# Substitutions in a minibinder against ribose-5-phosphate isomerase

The starting design was a 75-residue helical minibinder that laid its first and third helices against a mostly helical patch of bacterial ribose-5-phosphate isomerase.

Target sequence: MLFLAADHRGFTLKEKIKTYLFLKKVVYEDLGAVELKPGDDYPDYARLLAEKVLGYKDNVGIALCGSGAGMNIVLNKFDGIRAGVGENPDMITAQRRDDNINVLVIPTDFVNDTDAYLMVDRFLHETFKSDPKYQRRLNKIKVIEQGN

Starting binder: MSAKLEKTLYAFHADVYREVREKIRGRGGKYTEEELRDIALEVGRKHAKKYGLQMNQLVLNIIAVVMHEIRQLFA

Computed backbone of the complex, before any changes:
Amino acid sequence: MLFLAADHRGFTLKEKIKTYLFLKKVVYEDLGAVELKPGDDYPDYARLLAEKVLGYKDNVGIALCGSGAGMNIVLNKFDGIRAGVGENPDMITAQRRDDNINVLVIPTDFVNDTDAYLMVDRFLHETFKSDPKYQRRLNKIKVIEQGN
Amino acid sequence: MSAKLEKTLYAFHADVYREVREKIRGRGGKYTEEELRDIALEVGRKHAKKYGLQMNQLVLNIIAVVMHEIRQLFA
């Protein structure tokens, strides 16, 4: 299941992505904001998104905010979340294939609509490589999480 | 959204895409961003009127997706 979340700075691009997903007939759930709320707090949306993504092994999320840093910081504090900030489609291809990100963070201050749509396509269609070295690195991340 | 509105929006998208594609193809696949925007809005307004759709944010977002699809097709 795909989940979306955005604060006030990501709201407009989230709505454009929802339209894109609708035309592509991709099923998603929008966790908010459902209307523009000036001054809302990104950690609330990041928490909701992390909880939904962790609710089932095949769940993925897309988070949208201004710089990407704040959402990404909060998301990666949750064990089992692998959030990556993407500025272009090739970054997302690499992060999906090599690092198995389960949350894409789009920094709306730095990404135009076309690149956002292309990043969403790459995120949804690229798959994690089964090469043992990539899985070994993910296992090391889990060990770090267990020590927290 | 209703199933009727959903079908209308899919038909709207298809009609706008087809006509914008044909207009750009008739120009040899060449356009400026201003030309693409003006063509897409002109075609979008025509088909929105045909389907009884207001030029609200959802309809404008569909037109923007058409522009994206045209950029990919003629890239």
């Amino acid at each position: 299941m795909l989940f979306l979340a955005a604060d006030h700075r990501g709201f407009t691009l989230k709505e454009k992505i929802k339209t894109y997903l609708f035309l592509k007939k991709v099923v998603y759930e929008d966790l908010g904001a459902v209307e523009l709320k000036p001054g809302d707090d990104y950690p609330d949306y990041a928490r909701l998104l992390a909880e939904k993504v962790l609710g089932y092994k095949d769940n993925v999320g897309i988070a949208l905010c201004g710089s990407g840093a704040g959402m990404n910081i909060v998301l990666n504090k949750f064990d089992g979340i692998r959030a990556g900030v993407g500025e272009n489609p090739d970054m997302i291809t690499a992060q999906r294939r090599d690092d198995n990100i389960n949350v894409l963070v789009i920094p709306t201050d730095f990404v135009n609509d076309t690149d956002a749509y292309l990043m969403v396509d790459r995120f949804l269609h690229e798959t994690f490589k089964s090469d043992p070295k990539y899985q070994r690195r993910l296992n090391k991340i889990k060990v770090i999480e267990q020590g927290n | 959204m209703s199933a009727k509105l959903e079908k209308t929006l899919y038909a709207f998208h298809a009609d706008v895409y087809r006509e914008v594609r044909e207009k750009i193809r008739g120009r040899g696949g060449k356009y400026t961003e201003e030309e693409l925007r003006d063509i897409a809005l002109e075609v979008g307004r025509k088909h929105a009127k045909k389907y009884g759709l207001q030029m609200n944010q959802l309809v404008l977002n569909i037109i923007a997706v058409v522009m994206h699809e045209i950029r990919q097709l003629f890239a």

The binder's M1, E6, L9 and Y10 gathered around target F22, while H13 met target L23. Along helix 3, binder L58, N61, I62 and V65 covered target K16, T19, Y20, L23 and Y117. Further along, binder H68, R71 and Q72 faced target T114, Y117 and L118.

All structures and binding effects here are computed predictions, not experimental results. Each variant was built on and compared with the best design so far, called the template.

## E6R and L58F

Binder E6 in helix 1 rested against target F22, and L58 in helix 3 against target T19. Together, the substitutions were expected to help, and this variant became the template. R6 kept the F22 contact, while F58 reached both T19 and F22. Added aromatic packing may have contributed, but neither substitution was tried alone.

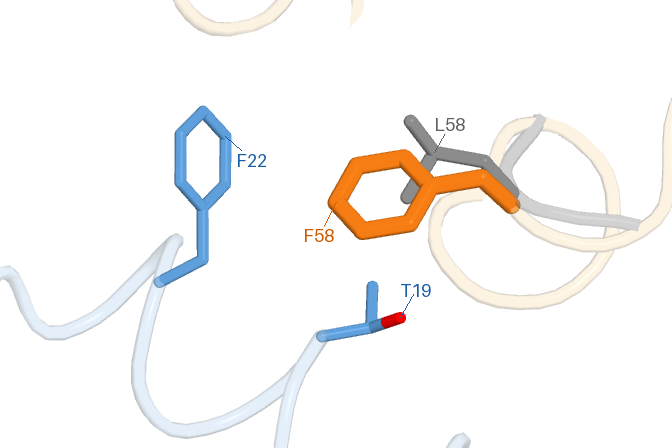
L58F beside target T19 and F22, with the old side chain gray, the new one orange and target residues blue. The close-ups each come from a single predicted structure, whose polar contacts are dashed; only those that persist from model to model count as bonds in the text.

## N61M

The binder's N61, in helix 3, lay against target K16 and T19. Methionine was expected to hurt badly. The variant could not be placed reliably on the target, leaving no new contacts to interpret. Possibly a short polar amide suited this spot better than a flexible hydrophobic chain.

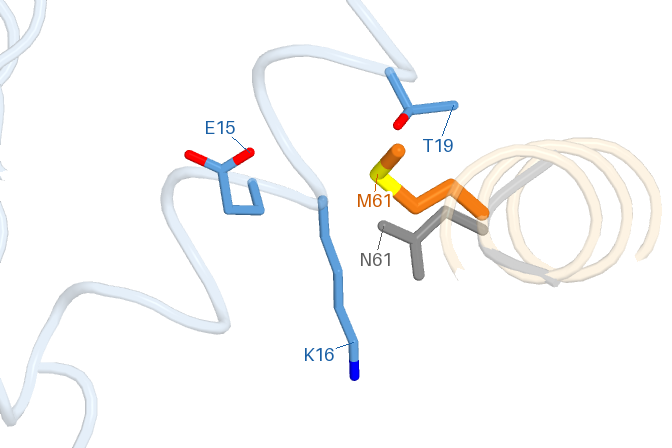
N61M laid onto the template's pose, near target E15, K16 and T19.

## F58L and R71K

In helix 3, F58 touched target T19 and F22, and R71 hydrogen-bonded to target T114. The pair was expected to make little difference, so the template stayed. L58 held only T19, K71 just grazed T114, and binder V65 lost target Y117. Apparently neither the ring at 58 nor the hydrogen bond from 71 was indispensable.

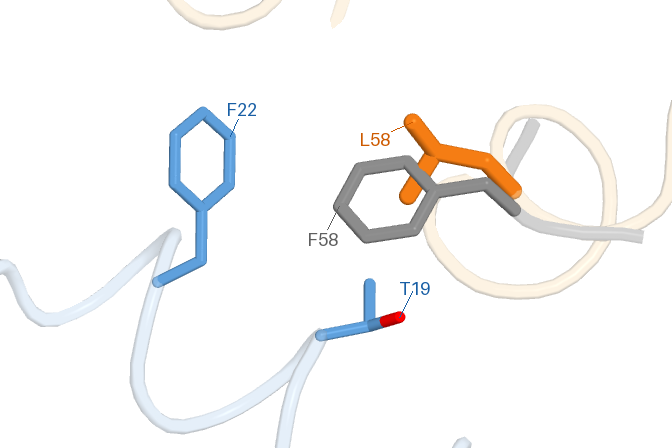
F58L with target T19 and F22.

## Y10H

Y10 in helix 1 contacted target F22, L23 and K25 and hydrogen-bonded to the F22 backbone. The swap to histidine was expected to hurt. H10 kept those neighbours but lost the hydrogen bond, probably because its shorter side chain could not match the reach of the tyrosine hydroxyl. The hydrogen bonds from binder H68 and R71 to target T114 also disappeared.

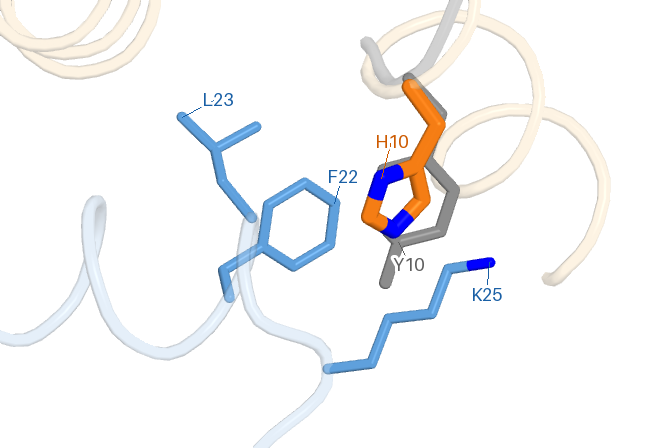
Y10H with target F22, L23 and K25.

## V65L

Binder V65 sat on helix 3 among target Y20, L23 and Y117. Leucine, one carbon larger, was expected to hurt. It retained these contacts and added target T19, but binder I62 lost target L23, and binder H68 lost target L118 and its hydrogen bond to T114. The extra bulk may have propped the helix away from its other partners.

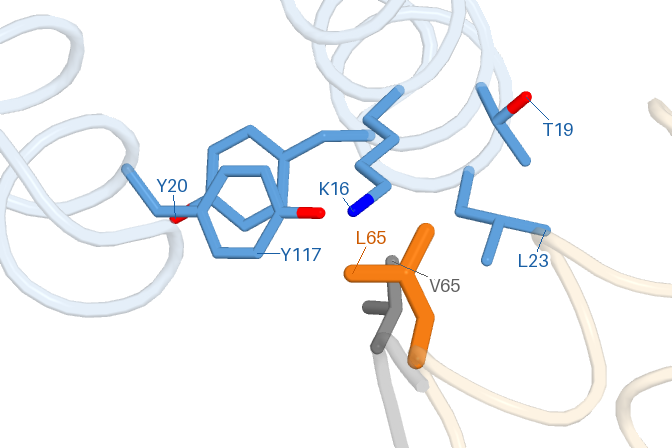
V65L among target T19, Y20, L23 and Y117.

## A3E

A3, early in binder helix 1, had no consistent contact with the target. Glutamate was expected neither to help nor to hurt, and it was not kept. E3 found no steady partner either, which likely explains the tolerance, although binder V65 lost target Y117 and binder R71 lost its hydrogen bond to target T114.

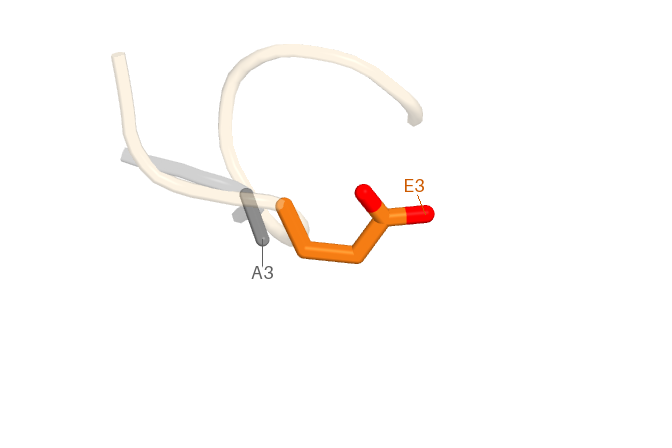
A3E, with no target residue near enough to draw.

## Y10I

Isoleucine replaced the binder tyrosine that spanned target F22, L23 and K25 and bonded to the F22 backbone. This was expected to hurt. I10 touched only F22 and made no hydrogen bond, suggesting that hydrophobicity could not stand in for a long ring with a polar tip.

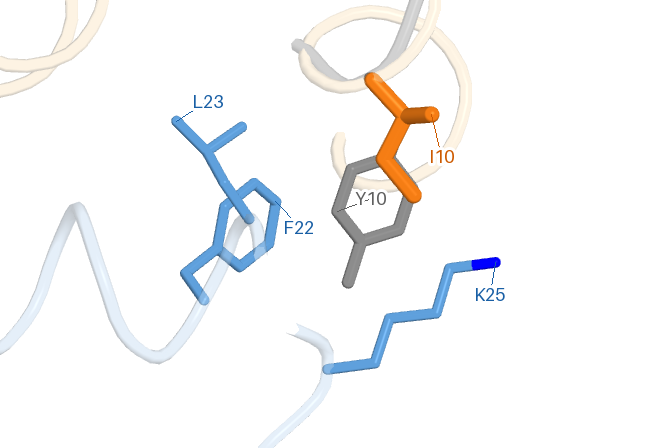
Y10I beside target F22, L23 and K25.

## V65G

Glycine removed the binder side chain nestled against target Y20, L23 and Y117. The substitution was expected to hurt severely, and no dependable bound arrangement emerged. Glycine probably left a hydrophobic gap and may also have loosened helix 3. Taken with the leucine result, this pointed to a narrow size preference.

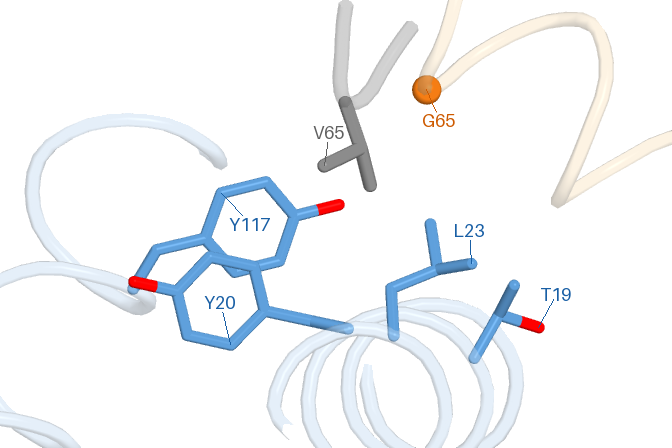
V65G among target T19, Y20, L23 and Y117.

## A64I

A64 in binder helix 3 made no lasting contact with the target. Isoleucine was expected to help, and it joined R6 and F58 in the template. I64 reached target D113. The larger side chain probably widened the interface by packing against the aspartate, since it could offer neither a charge nor a hydrogen bond.

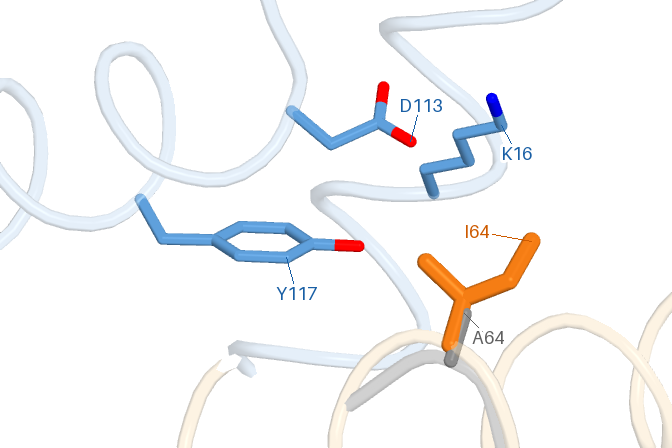
A64I with target K16, D113 and Y117.

## N61H and I62V

Of these helix 3 neighbours, N61 touched target K16 and T19, and I62 touched target T19 and L23. Changing both was expected to hurt greatly. The binder's placement became uncertain. A ring at 61 might have crowded the target while valine thinned the packing at 62, but their effects could not be separated.

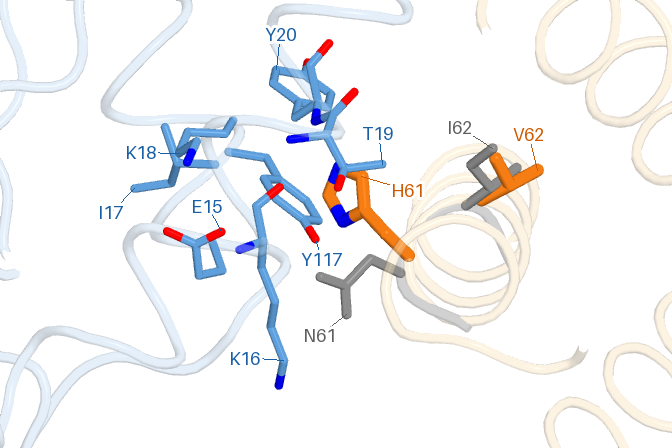
N61H and I62V laid onto the template's pose, near target K16, T19, Y20 and Y117.

## Q72M

Q72, late in binder helix 3, leaned on target L118. No real change was expected from methionine, and the template kept glutamine. M72 made the same contact, so this edge position seemed to accept either a polar or a nonpolar chain of similar length.

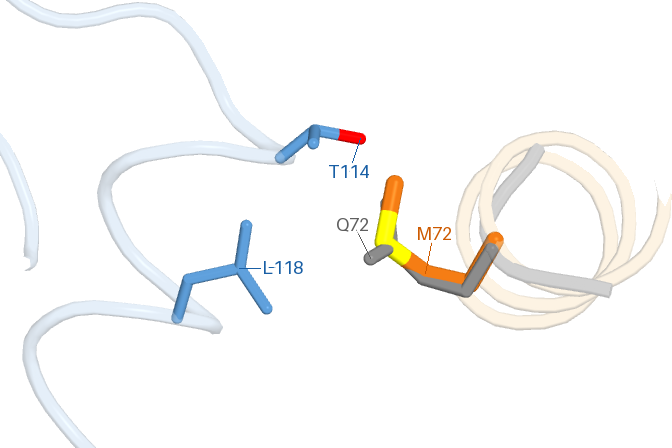
Q72M beside target T114 and L118.

## R6W

Binder R6 lay against target F22. Putting tryptophan at this helix 1 position was expected to hurt. W6 still touched F22, so the contacts did not explain the result. Simply offering the phenylalanine another aromatic neighbour brought no predicted benefit.

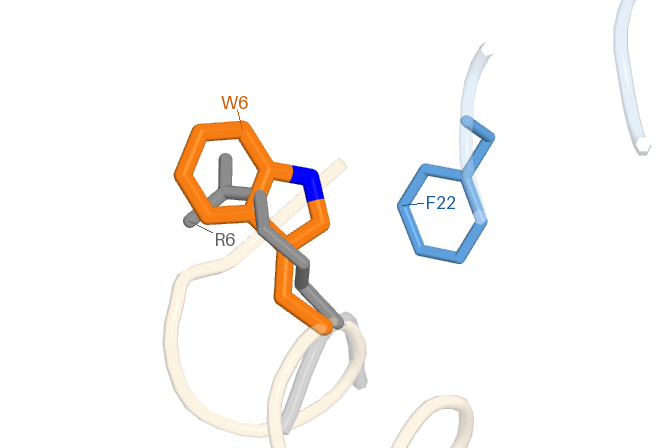
R6W next to target F22.

## Y10L and H68N

Binder Y10 covered target F22, L23 and K25, while H68 in helix 3 covered target T114, Y117 and L118. They hydrogen-bonded to the F22 backbone and T114, respectively. The combination was expected to hurt substantially.

L10 lost its hydrogen bond and K25, while N68 kept its bond but lost L118. Binder R71 also lost its bond to T114, and Q72 its contact with L118. Shortening side chains at both ends of the interface may have compounded the damage.

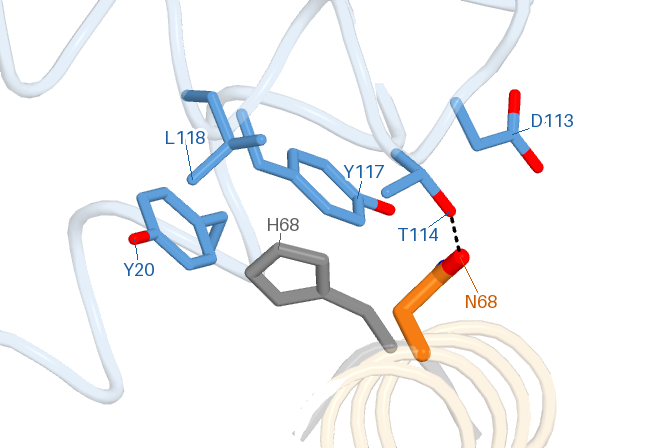
H68N with target T114, Y117 and L118.

## I62L and V65M

In helix 3, I62 met target T19 and L23, and V65 met target Y20, L23 and Y117. These hydrophobic swaps were expected to hurt a great deal. Both positions kept their partners, and L62 added target F22. However, binder N61 lost target K16, and binder H68 lost target L118 and its hydrogen bond to T114. The H68 losses echoed V65L, again suggesting that bulk at 65 disturbed the helix, though I62L may have shared the blame.

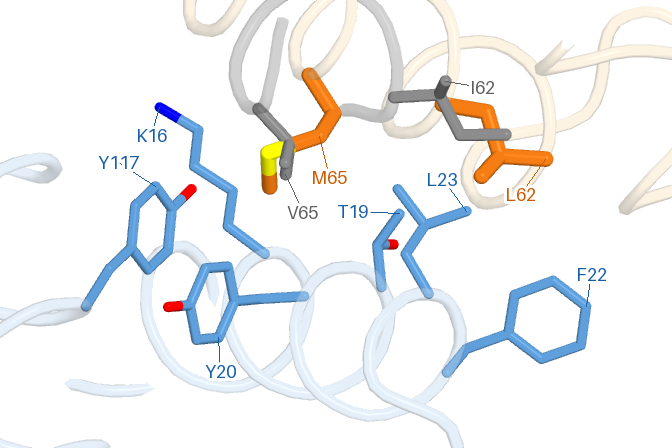
I62L and V65M among target T19, Y20, F22, L23 and Y117.

## L9M and N61Y

L9 in helix 1 contacted target F22, and N61 in helix 3 contacted target K16 and T19. This pair was expected to hurt sharply, and the variant had no trustworthy position on the target. The earlier N61M result made the bulky tyrosine the likelier cause, but L9M was never tried separately.

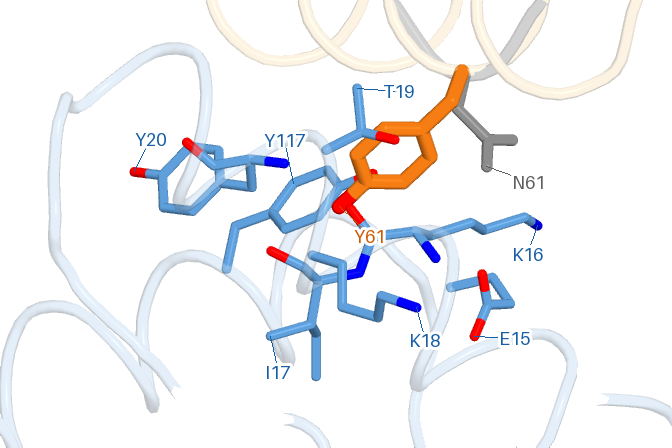
N61Y laid onto the template's pose, near target E15, K16, T19 and Y20.

## Y10L and F58R

Both binder rings touched target F22, with Y10 also bonding to its backbone and reaching L23 and K25, and F58 reaching T19. Replacing them was expected to hurt heavily. No clear binding mode remained. Losing aromatic packing and the hydrogen-bonding hydroxyl while adding a charge plausibly undermined the cluster around F22.

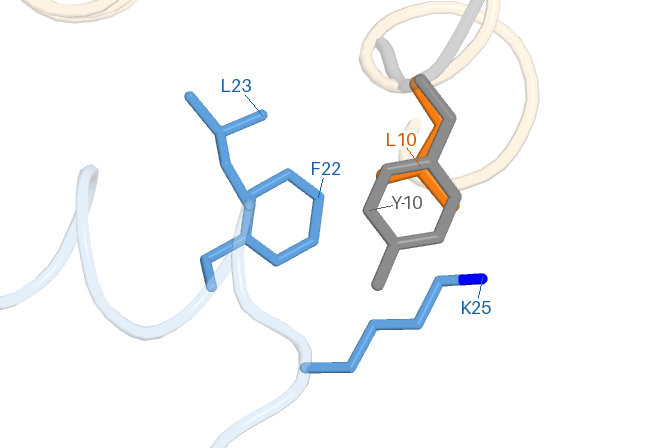
Y10L with target F22, L23 and K25.

## N61L

Leucine took the place of the binder asparagine lying against target K16 and T19. It was expected to hurt badly, and the way the binder sat was left unresolved. Because leucine roughly resembles asparagine in shape, this suggested that the amide's polarity mattered, perhaps along with its compactness.

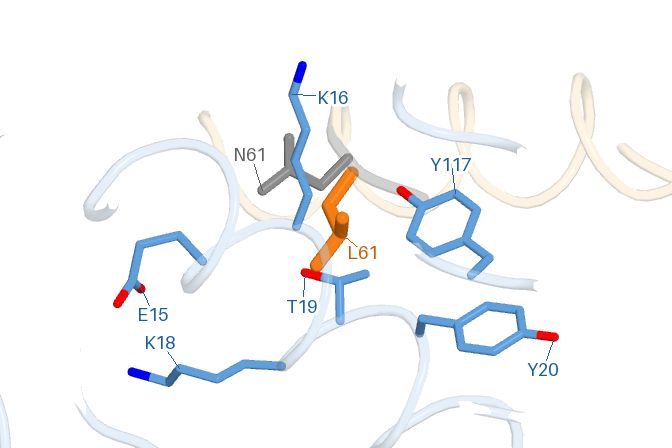
N61L laid onto the template's pose, near target E15, K16, T19 and Y20.

## The design with E6R, L58F and A64I

The best design carried E6R, L58F and A64I. Together they were expected to help greatly relative to the start, and the interface was predicted with confidence.

Final binder: MSAKLRKTLYAFHADVYREVREKIRGRGGKYTEEELRDIALEVGRKHAKKYGLQMNQFVLNIIIVVMHEIRQLFA

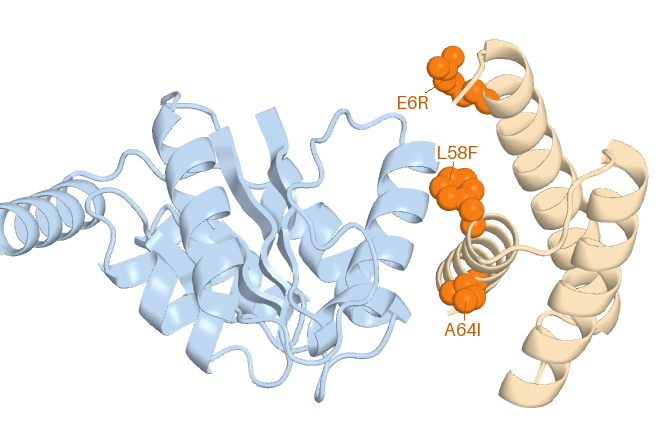
The final complex, with the target pale blue, the binder pale orange and the side chains from E6R, L58F and A64I as orange spheres.

## What this target wants from a binder

The predictions favored a binder that surrounded target F22 and L23 and fitted a helix closely from K16 and T19 across to T114 and L118. On the binder, that meant tyrosine at 10 for packing and a backbone hydrogen bond, compact polar asparagine at 61, and valine at 65. Isoleucine at 64 extended the contact to target D113. R6 and F58 were favored as a pair, while the case for keeping L9, I62 and H68 rested on combined substitutions only.

Binder positions 3, 71 and 72 tolerated what was tried, as did 58 when it returned to leucine. The predictions argued against shorter side chains at 10, hydrophobic or ring-bearing ones at 61, tryptophan at 6, and either enlarging or removing the side chain at 65. A new contact was not enough in itself: variants that gained one while their neighbours lost others were expected to bind less well.